Designing a nanobody against a bacterial cytosolic protein

The target is a cytosolic protein from bacteria, or possibly one domain of it. The site is a largely helical surface where a small hydrophobic patch lies among charged side chains, many of them acidic.

Target sequence: MAAKFKETFEEMVSKYEKEFDAFQELHDKYESDPKRWQAEFNLEGGKIMEIVRVYENKLCGHMENTQNATYSAGLAEKFRNEIKRYLPKLDMIGVTVG

Starting nanobody (VHH): QVQLVESGGGLVQPGGSLRLSCAASGSIFTPAFMGWYRQAPGEQRESVASMLKRGYIYYADSVKGRFTISRDNAKNTVALQMNSLKPEDTAVYYCHAIIKEGGDAYRYWGQGTQVTVSS

Co-folded model of the target and the binder:
Amino acid sequence: MAAKFKETFEEMVSKYEKEFDAFQELHDKYESDPKRWQAEFNLEGGKIMEIVRVYENKLCGHMENTQNATYSAGLAEKFRNEIKRYLPKLDMIGVTVG
Amino acid sequence: QVQLVESGGGLVQPGGSLRLSCAASGSIFTPAFMGWYRQAPGEQRESVASMLKRGYIYYADSVKGRFTISRDNAKNTVALQMNSLKPEDTAVYYCHAIIKEGGDAYRYWGQGTQVTVSS
Repeated sequence: MAAKFKETFEEMVSKYEKEFDAFQELHDKYESDPKRWQAEFNLEGGKIMEIVRVYENKLCGHMENTQNATYSAGLAEKFRNEIKRYLPKLDMIGVTVG
Repeated sequence: QVQLVESGGGLVQPGGSLRLSCAASGSIFTPAFMGWYRQAPGEQRESVASMLKRGYIYYADSVKGRFTISRDNAKNTVALQMNSLKPEDTAVYYCHAIIKEGGDAYRYWGQGTQVTVSS
């Protein structure tokens, strides 16, 4: 249960280690100066989110899982929360700077 | 080819401490993750603590504040300092590592080391 979303997170960031390491560096810059880095953060963050969606789908059994939708939503939430422990500004990807 | 070698298990009284250690050998790559799972008889293996090369540290709720994971990337080693041990911590503790190879990530397991917390 708890181990599956953690295993999925561990596998994702390990397989895409270079991508996540590079994005973490950009994430640190974004945290210190959002206005300067928002456009680059959105561009590179989009690449990260494509990877995240693949693994989220694997975790939730998107292809074949017809079980309780509440159970799947709970796993997706836990998975996203693990990512946010690593990348606290994950939800700021795609934010338009006005 | 990757071998994980655990050490430091044993018998200890409640409230005591143990330090587990694990070295990853047989690979020139620094593992992306290293950490510890445990399994008690009749139970599923559960994640105890784990660590990226950079930034991320996980602890199971049942061990937070009592266990500390540390990692030496140059030596490909991970350690688990276990304090305030309880009978519920009795299990075989497995070192694990994830190594990226050929575009894929592979999880490796050690043979396990027994930790027994008993009066």

Structures and effects on binding alike are computed predictions, and none is measured. Residues are numbered sequentially along each chain, without an antibody numbering scheme. Each step mutates the incumbent, the best design so far.

1. Carrying p.Ala105Gly + p.Arg107Phe, both in CDR3, the nanobody is predicted to bind far more weakly than the starting design. Ala105 originally rests against target Ser14 and Lys15, while Arg107 forms a salt bridge with target Glu10. The variant cannot be placed reliably on the target. Glycine may loosen the loop, and phenylalanine cannot pair with an acid, but these costs cannot be separated. Neither mutation is kept.

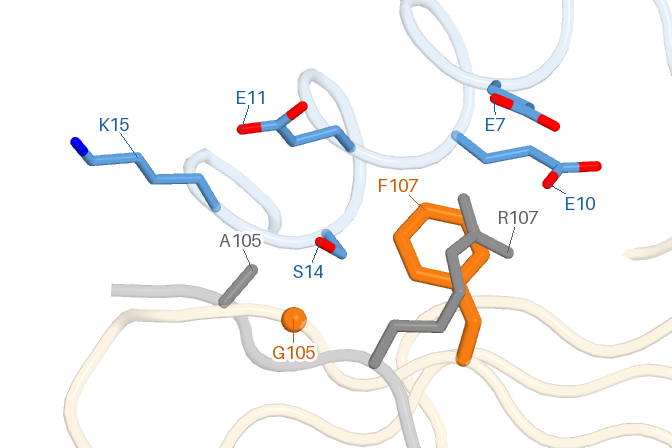
The mutations p.Ala105Gly + p.Arg107Phe are shown with target Glu10, Ser14 and Lys15, with old side chains gray, new ones orange and target residues blue. Here and below, any dashes link polar atoms that lie close in one sampled model; some don't hold up in repeat predictions, and the text doesn't count them.

2. The thing to know about p.Tyr56Met, in CDR2, is that it weakens the predicted interaction. Tyr56 lies against target Phe9 and Tyr86 and hydrogen bonds to target Glu82. With methionine, no dependable binding arrangement emerges. A flexible chain is probably a poor substitute for a broad ring beside these aromatic residues, so tyrosine stays.

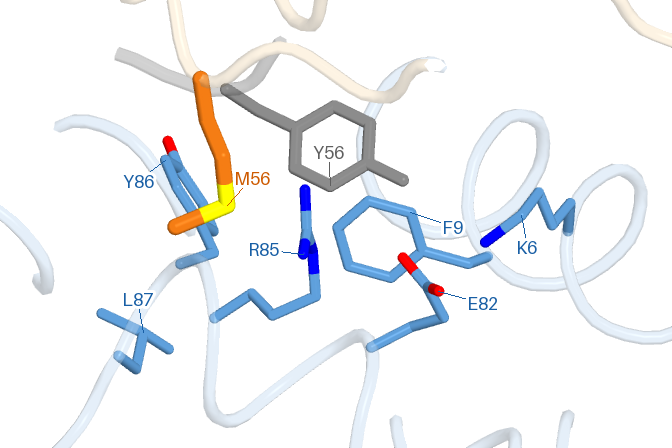
The p.Tyr56Met variant is laid onto the earlier design's pose, beside target Phe9, Glu82 and Tyr86.

3. With p.Leu52Tyr in CDR2, the modelled complex appears more stable than the incumbent's. Leucine contacts target Val13 and Tyr86; tyrosine keeps both and adds a hydrogen bond to target Asp21. Next door, binder Lys53 gains a salt bridge to the same aspartate. A large ring with a polar tip seems to suit this border between hydrophobic and acidic surface. The variant becomes the incumbent.

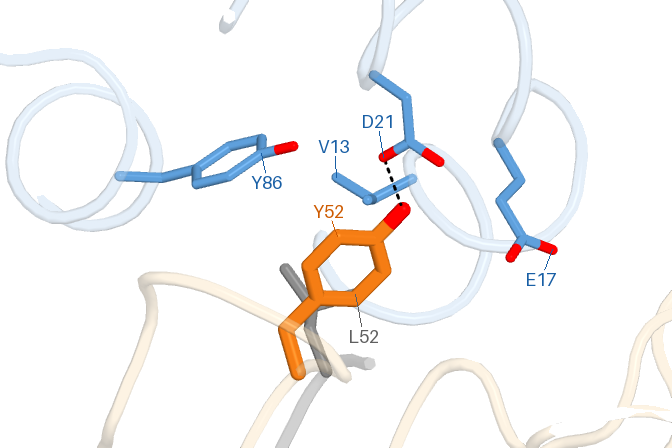
The mutation p.Leu52Tyr is shown with target Val13, Glu17, Asp21 and Tyr86.

4. Carrying p.Lys53Tyr + p.Tyr58Trp in CDR2, the nanobody is expected to bind more weakly than the incumbent. Lys53 forms salt bridges with target Glu17 and Asp21. Tyrosine instead spreads over these acids and target Val13 and Phe20, and hydrogen bonds to target Gln24. Trp58 retains the contact with target Lys6 and adds Arg85. The broader contact may not repay the lost charge pairing, or the lost hydrogen bond from binder Ser50 to target Glu10. The incumbent stands.

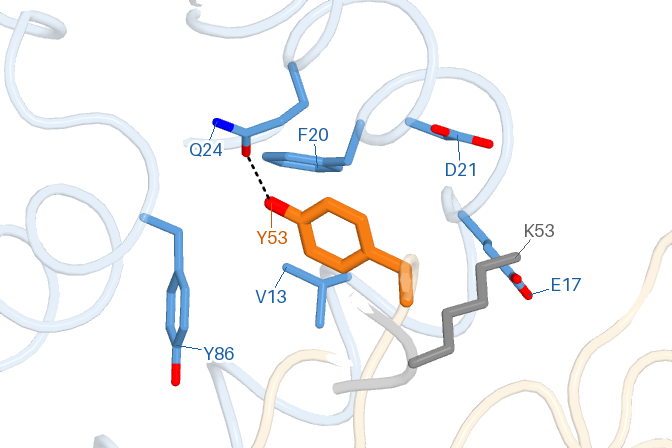
The mutation p.Lys53Tyr is shown with target Glu17, Phe20, Asp21 and Gln24.

5. The CDR2 pair p.Gly55Asp + p.Tyr56His greatly weakens the predicted interaction. Gly55 only grazes target Gln24, and aspartate finds no lasting partner. Tyr56 contacts target Phe9, Glu82, Arg85 and Tyr86, of which histidine keeps only Tyr86. The smaller, more polar ring probably covers this patch poorly, though adding negative charge near an acidic surface could also hurt. Both mutations are dropped.

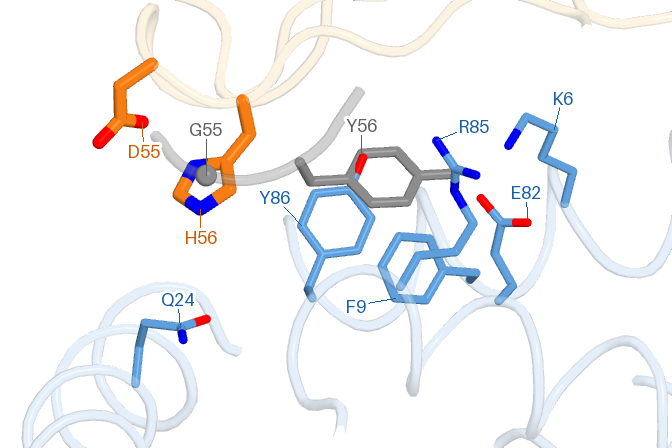
The mutations p.Gly55Asp + p.Tyr56His are shown with target Phe9, Gln24, Glu82, Arg85 and Tyr86.

6. With p.Tyr52Leu + p.Ala105Val, the computed complex appears less stable than the incumbent's. Back at position 52, leucine only brushes target Val13, without tyrosine's contacts to target Tyr86 and Asp21. In CDR3, Val105 keeps target Ser14 and adds Lys15. The result agrees with step 3, although valine may share the responsibility. Binder Tyr52 and Ala105 remain.

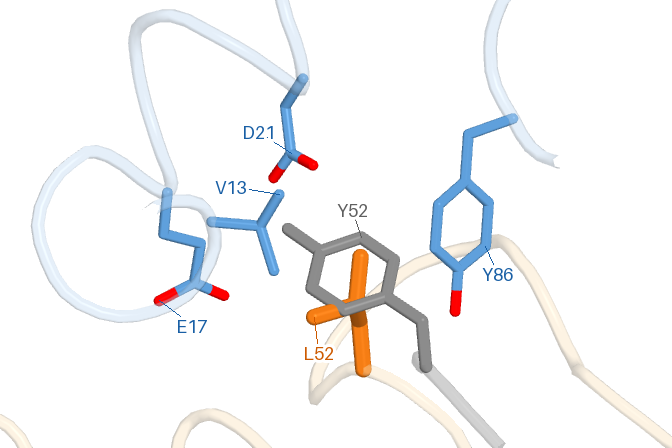
The mutation p.Tyr52Leu is shown with target Val13, Asp21 and Tyr86.

7. Carrying p.Phe33Asn + p.Tyr52Phe + p.Arg54Leu, the nanobody is predicted to bind about as well as the incumbent. In CDR1, Phe33 covers target Phe9, Glu10 and Val13, whereas asparagine hardly reaches the surface. Phe52 cannot hydrogen bond to target Asp21, but it takes over the very residues that Phe33 vacates. Leu54 trades arginine's salt bridge with target Glu25 for contact with target Glu17 and Asp21, and binder framework Tyr37 gains contacts too. Gains and losses plausibly cancel, and the incumbent is retained.

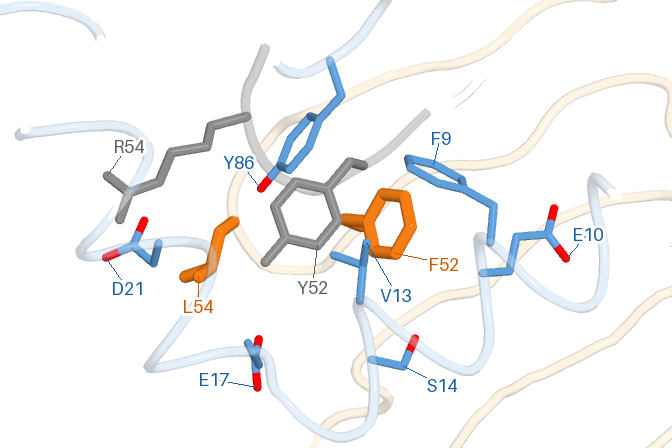
The mutations p.Tyr52Phe + p.Arg54Leu are shown with target Phe9, Glu10, Val13, Glu17 and Asp21.

8. The thing to know about p.Ala32Tyr + p.Tyr52Met + p.Tyr58Gln is that it weakens the modelled interaction. In CDR1, Ala32 touches target Ser14; tyrosine also reaches target Val13 and Glu17 and hydrogen bonds to Asp21. Met52 gives up target Val13 and Asp21, lying against Phe9 and Tyr86. Gln58 exchanges contact with target Lys6 for a hydrogen bond to target Glu82. With so much exchanged, the contacts do not single out a cause. None of these mutations is kept.

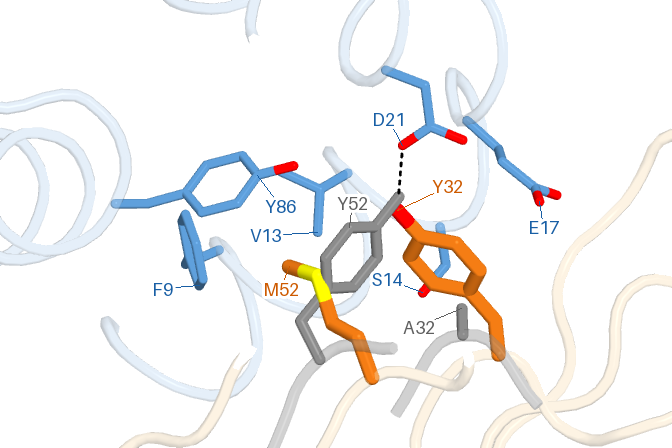
The mutations p.Ala32Tyr + p.Tyr52Met are shown with target Phe9, Val13, Ser14, Asp21 and Tyr86.

9. With p.Tyr56Asp + p.Ile98Arg, the predicted complex appears far less stable than the incumbent's. Tyr56 normally occupies the patch around target Phe9 and Tyr86, and CDR3 Ile98 leans on target Glu10. The variant's placement is too uncertain to read contacts from. Aspartate removes the ring and would put an acid near target Glu82, a likely penalty, while the long arginine may fit poorly. The incumbent is unchanged.

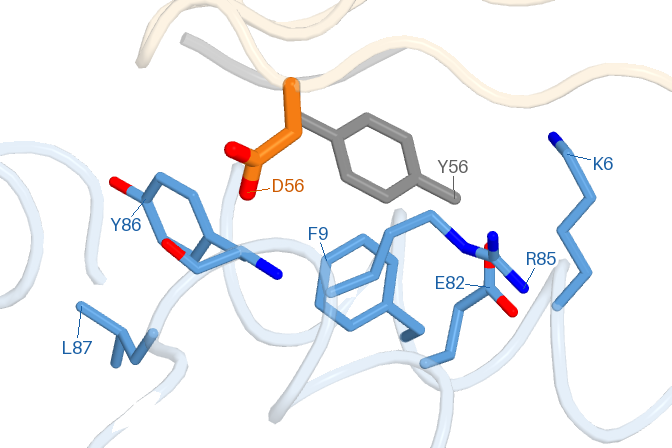
The p.Tyr56Asp variant is laid onto the earlier design's pose, beside target Phe9, Glu82, Arg85 and Tyr86.

10. Carrying p.Tyr56Phe + p.Arg107Trp, the nanobody is predicted to be a stronger binder than the incumbent. Phe56 loses the hydrogen bond to target Glu82 but still sits against target Phe9, Glu82, Arg85 and Tyr86, suggesting that the ring matters more than the hydroxyl. Arg107 pairs with target Glu10 and bonds to the backbone of target Glu7; tryptophan simply lies against Glu7. Binder Arg54 gains a salt bridge to target Asp21 as binder Lys53 loses its own. Neither mutation can be credited alone, and both carry forward.

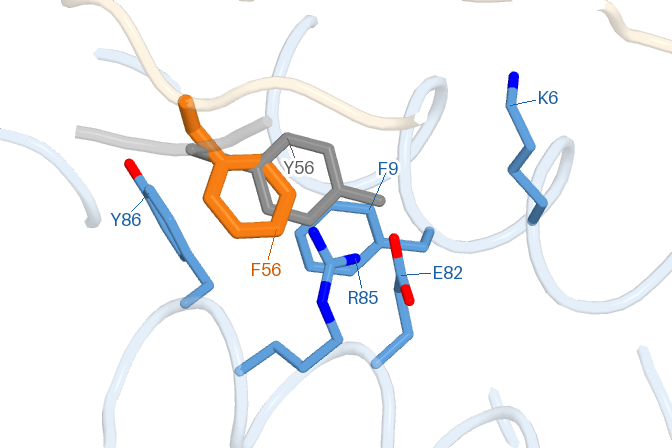
The mutation p.Tyr56Phe is shown with target Phe9, Glu82, Arg85 and Tyr86.

11. The combination p.Tyr58Leu + p.Ile98Val + p.Trp107His strengthens the computed interaction. Position 58 shifts from target Lys6 to Phe9 and Arg85, and position 98 from target Glu10 to Ser14. His107 keeps the contact with target Glu7 and adds a hydrogen bond to target Glu11. Leucine may suit the hydrophobic patch, where binder Phe56 now leaves target Phe9, and a small polar ring may suit the glutamates. Their separate contributions are unknown, and all three enter the incumbent.

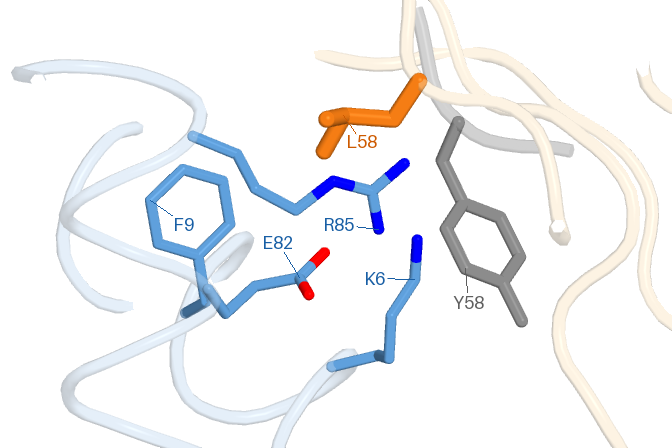
The mutation p.Tyr58Leu is shown with target Lys6, Phe9, Glu82 and Arg85.

12. With p.Ser50Gly + p.Arg54Lys in CDR2, the modelled complex appears much less stable than the incumbent's. Glycine lacks the hydroxyl through which Ser50 bonds to target Glu10. Lys54 still touches target Asp21 but loses arginine's salt bridge, so keeping a charge does not guarantee keeping its pairing. Binder Phe33 also loses target Phe9 and Val13. Either mutation could drive the decline, and both are discarded.

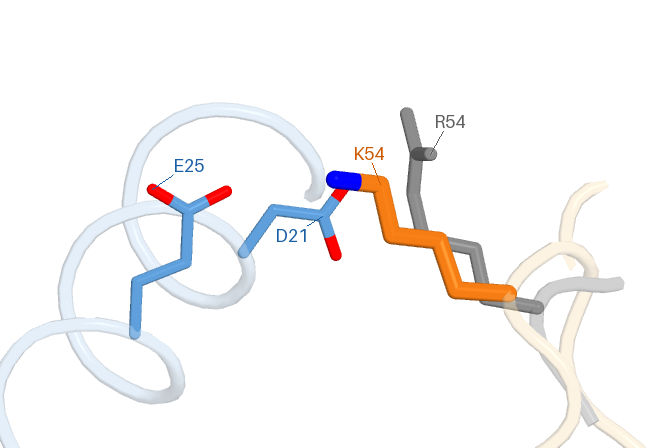
The mutation p.Arg54Lys is shown with target Asp21 and Glu25.

13. Carrying p.Tyr52His + p.Ala105Gly, the nanobody is expected to bind far more weakly than the incumbent. Tyr52 contacts target Val13 and bonds to target Asp21, while Ala105 nestles against target Glu11, Ser14 and Lys15. The variant yields no trustworthy complex. Histidine may be too short and polar, and glycine removes a contacting methyl group. As in step 1, glycine's effect is not isolated. The incumbent stays.

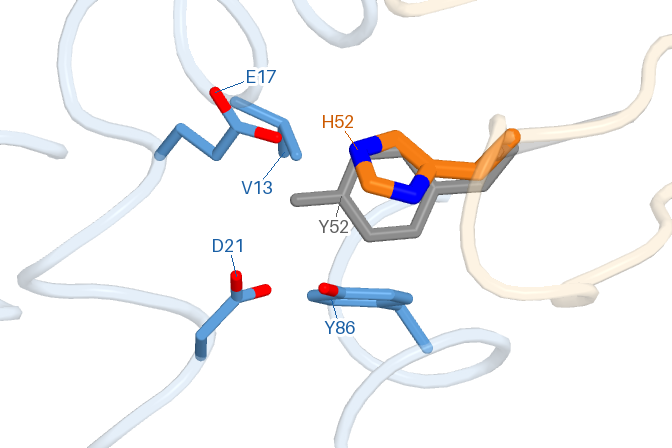
The mutation p.Tyr52His is shown with target Val13, Glu17, Asp21 and Tyr86.

14. The thing to know about p.Phe33Tyr + p.Gly103Ser + p.Ala105Pro is that it sharply weakens the predicted interaction. Tyr33 hydrogen bonds to target Glu10 but gives up target Phe9 and Val13, and binder Ser50 loses its bond to that glutamate. In CDR3, position 103 only skims target Lys15 before and after, while Pro105 keeps target Glu11 and Lys15 but loses Ser14. Competition for the glutamate or a constrained loop could explain the drop. Nothing is carried forward.

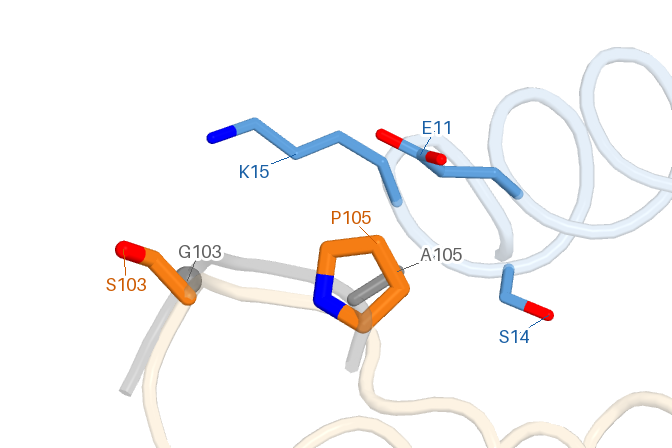
The mutations p.Gly103Ser + p.Ala105Pro are shown with target Glu11, Ser14 and Lys15.

15. With p.Ser50Lys + p.Arg54Lys, the computed complex appears far less stable than the incumbent's. The mutations again replace the serine bonded to target Glu10 and the arginine paired with target Asp21, and the new contacts cannot be assigned. Lysine could in principle pair with the glutamate, but may be too long for serine's place. Since p.Arg54Lys also occurs in step 12, it could account for much of both losses. The incumbent holds.

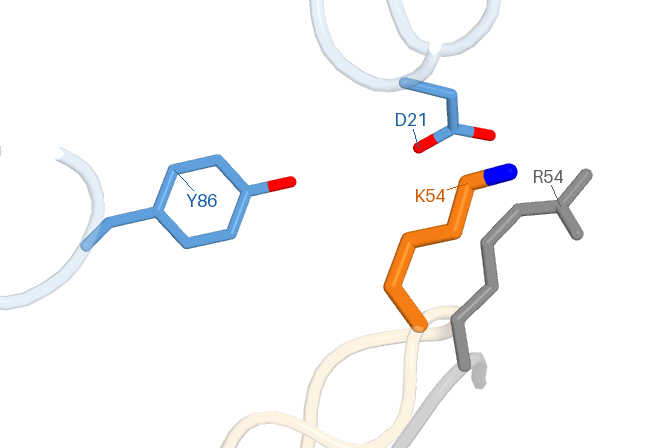
The p.Arg54Lys variant is laid onto the earlier design's pose, beside target Asp21 and Tyr86.

16. Carrying p.Lys53Pro + p.Ala105Phe, the nanobody is predicted to be a much weaker binder than the incumbent. Lys53 pairs with target Glu17, and Ala105 fits against target Glu11, Ser14 and Lys15. The variant settles into no reliable orientation. Proline removes the charge and may distort CDR2, while phenylalanine may crowd the target helix. Neither is adopted.

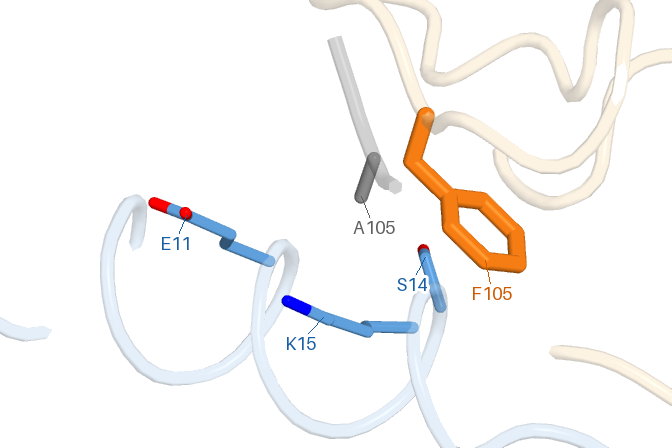
The mutation p.Ala105Phe is shown with target Glu11, Ser14 and Lys15.

The best design overall comes from step 11 and carries p.Leu52Tyr + p.Tyr56Phe + p.Tyr58Leu + p.Ile98Val + p.Arg107His relative to the start. It is predicted to bind far better than the starting nanobody, with moderate confidence in the modelled interface.

Final sequence: QVQLVESGGGLVQPGGSLRLSCAASGSIFTPAFMGWYRQAPGEQRESVASMYKRGFILYADSVKGRFTISRDNAKNTVALQMNSLKPEDTAVYYCHAVIKEGGDAYHYWGQGTQVTVSS

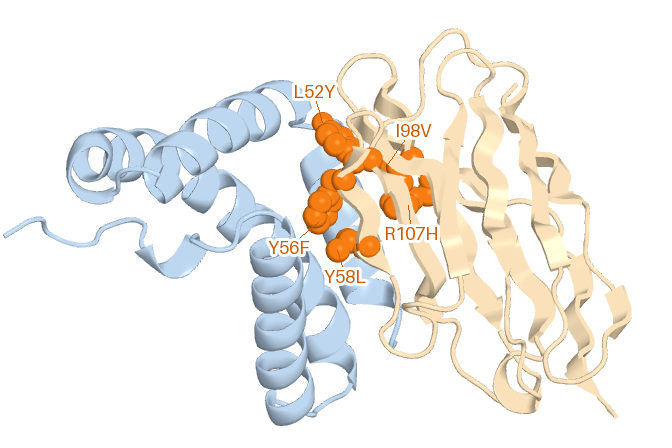
The whole final complex is shown with the target pale blue, the binder pale orange and the side chains that differ from the start as orange spheres.

Against this target, the predictions favor hydrophobic cover over target Phe9, Val13 and Tyr86, supplied by binder Phe33, Tyr52, Phe56 and Leu58. Large aromatic rings at binder positions 52 and 56 have the firmest support, since only these positions are tested singly.

Around that patch, they favor polar or positive partners for the acids: binder Ser50 and framework Tyr37 for target Glu10, binder His107 for target Glu11, binder Lys53 for target Glu17, and binder Arg54 for target Asp21. Compact side chains, binder Val98 and Ala105, sit against target Ser14. These preferences rest on modelled contacts and combined mutations, so they are less certain.

With the same caution, the predictions argue against nonaromatic or small polar replacements at binder positions 52 and 56, against losing Ser50 or the salt bridges at 53 and 54 without compensation, and against glycine, proline or bulk at 105.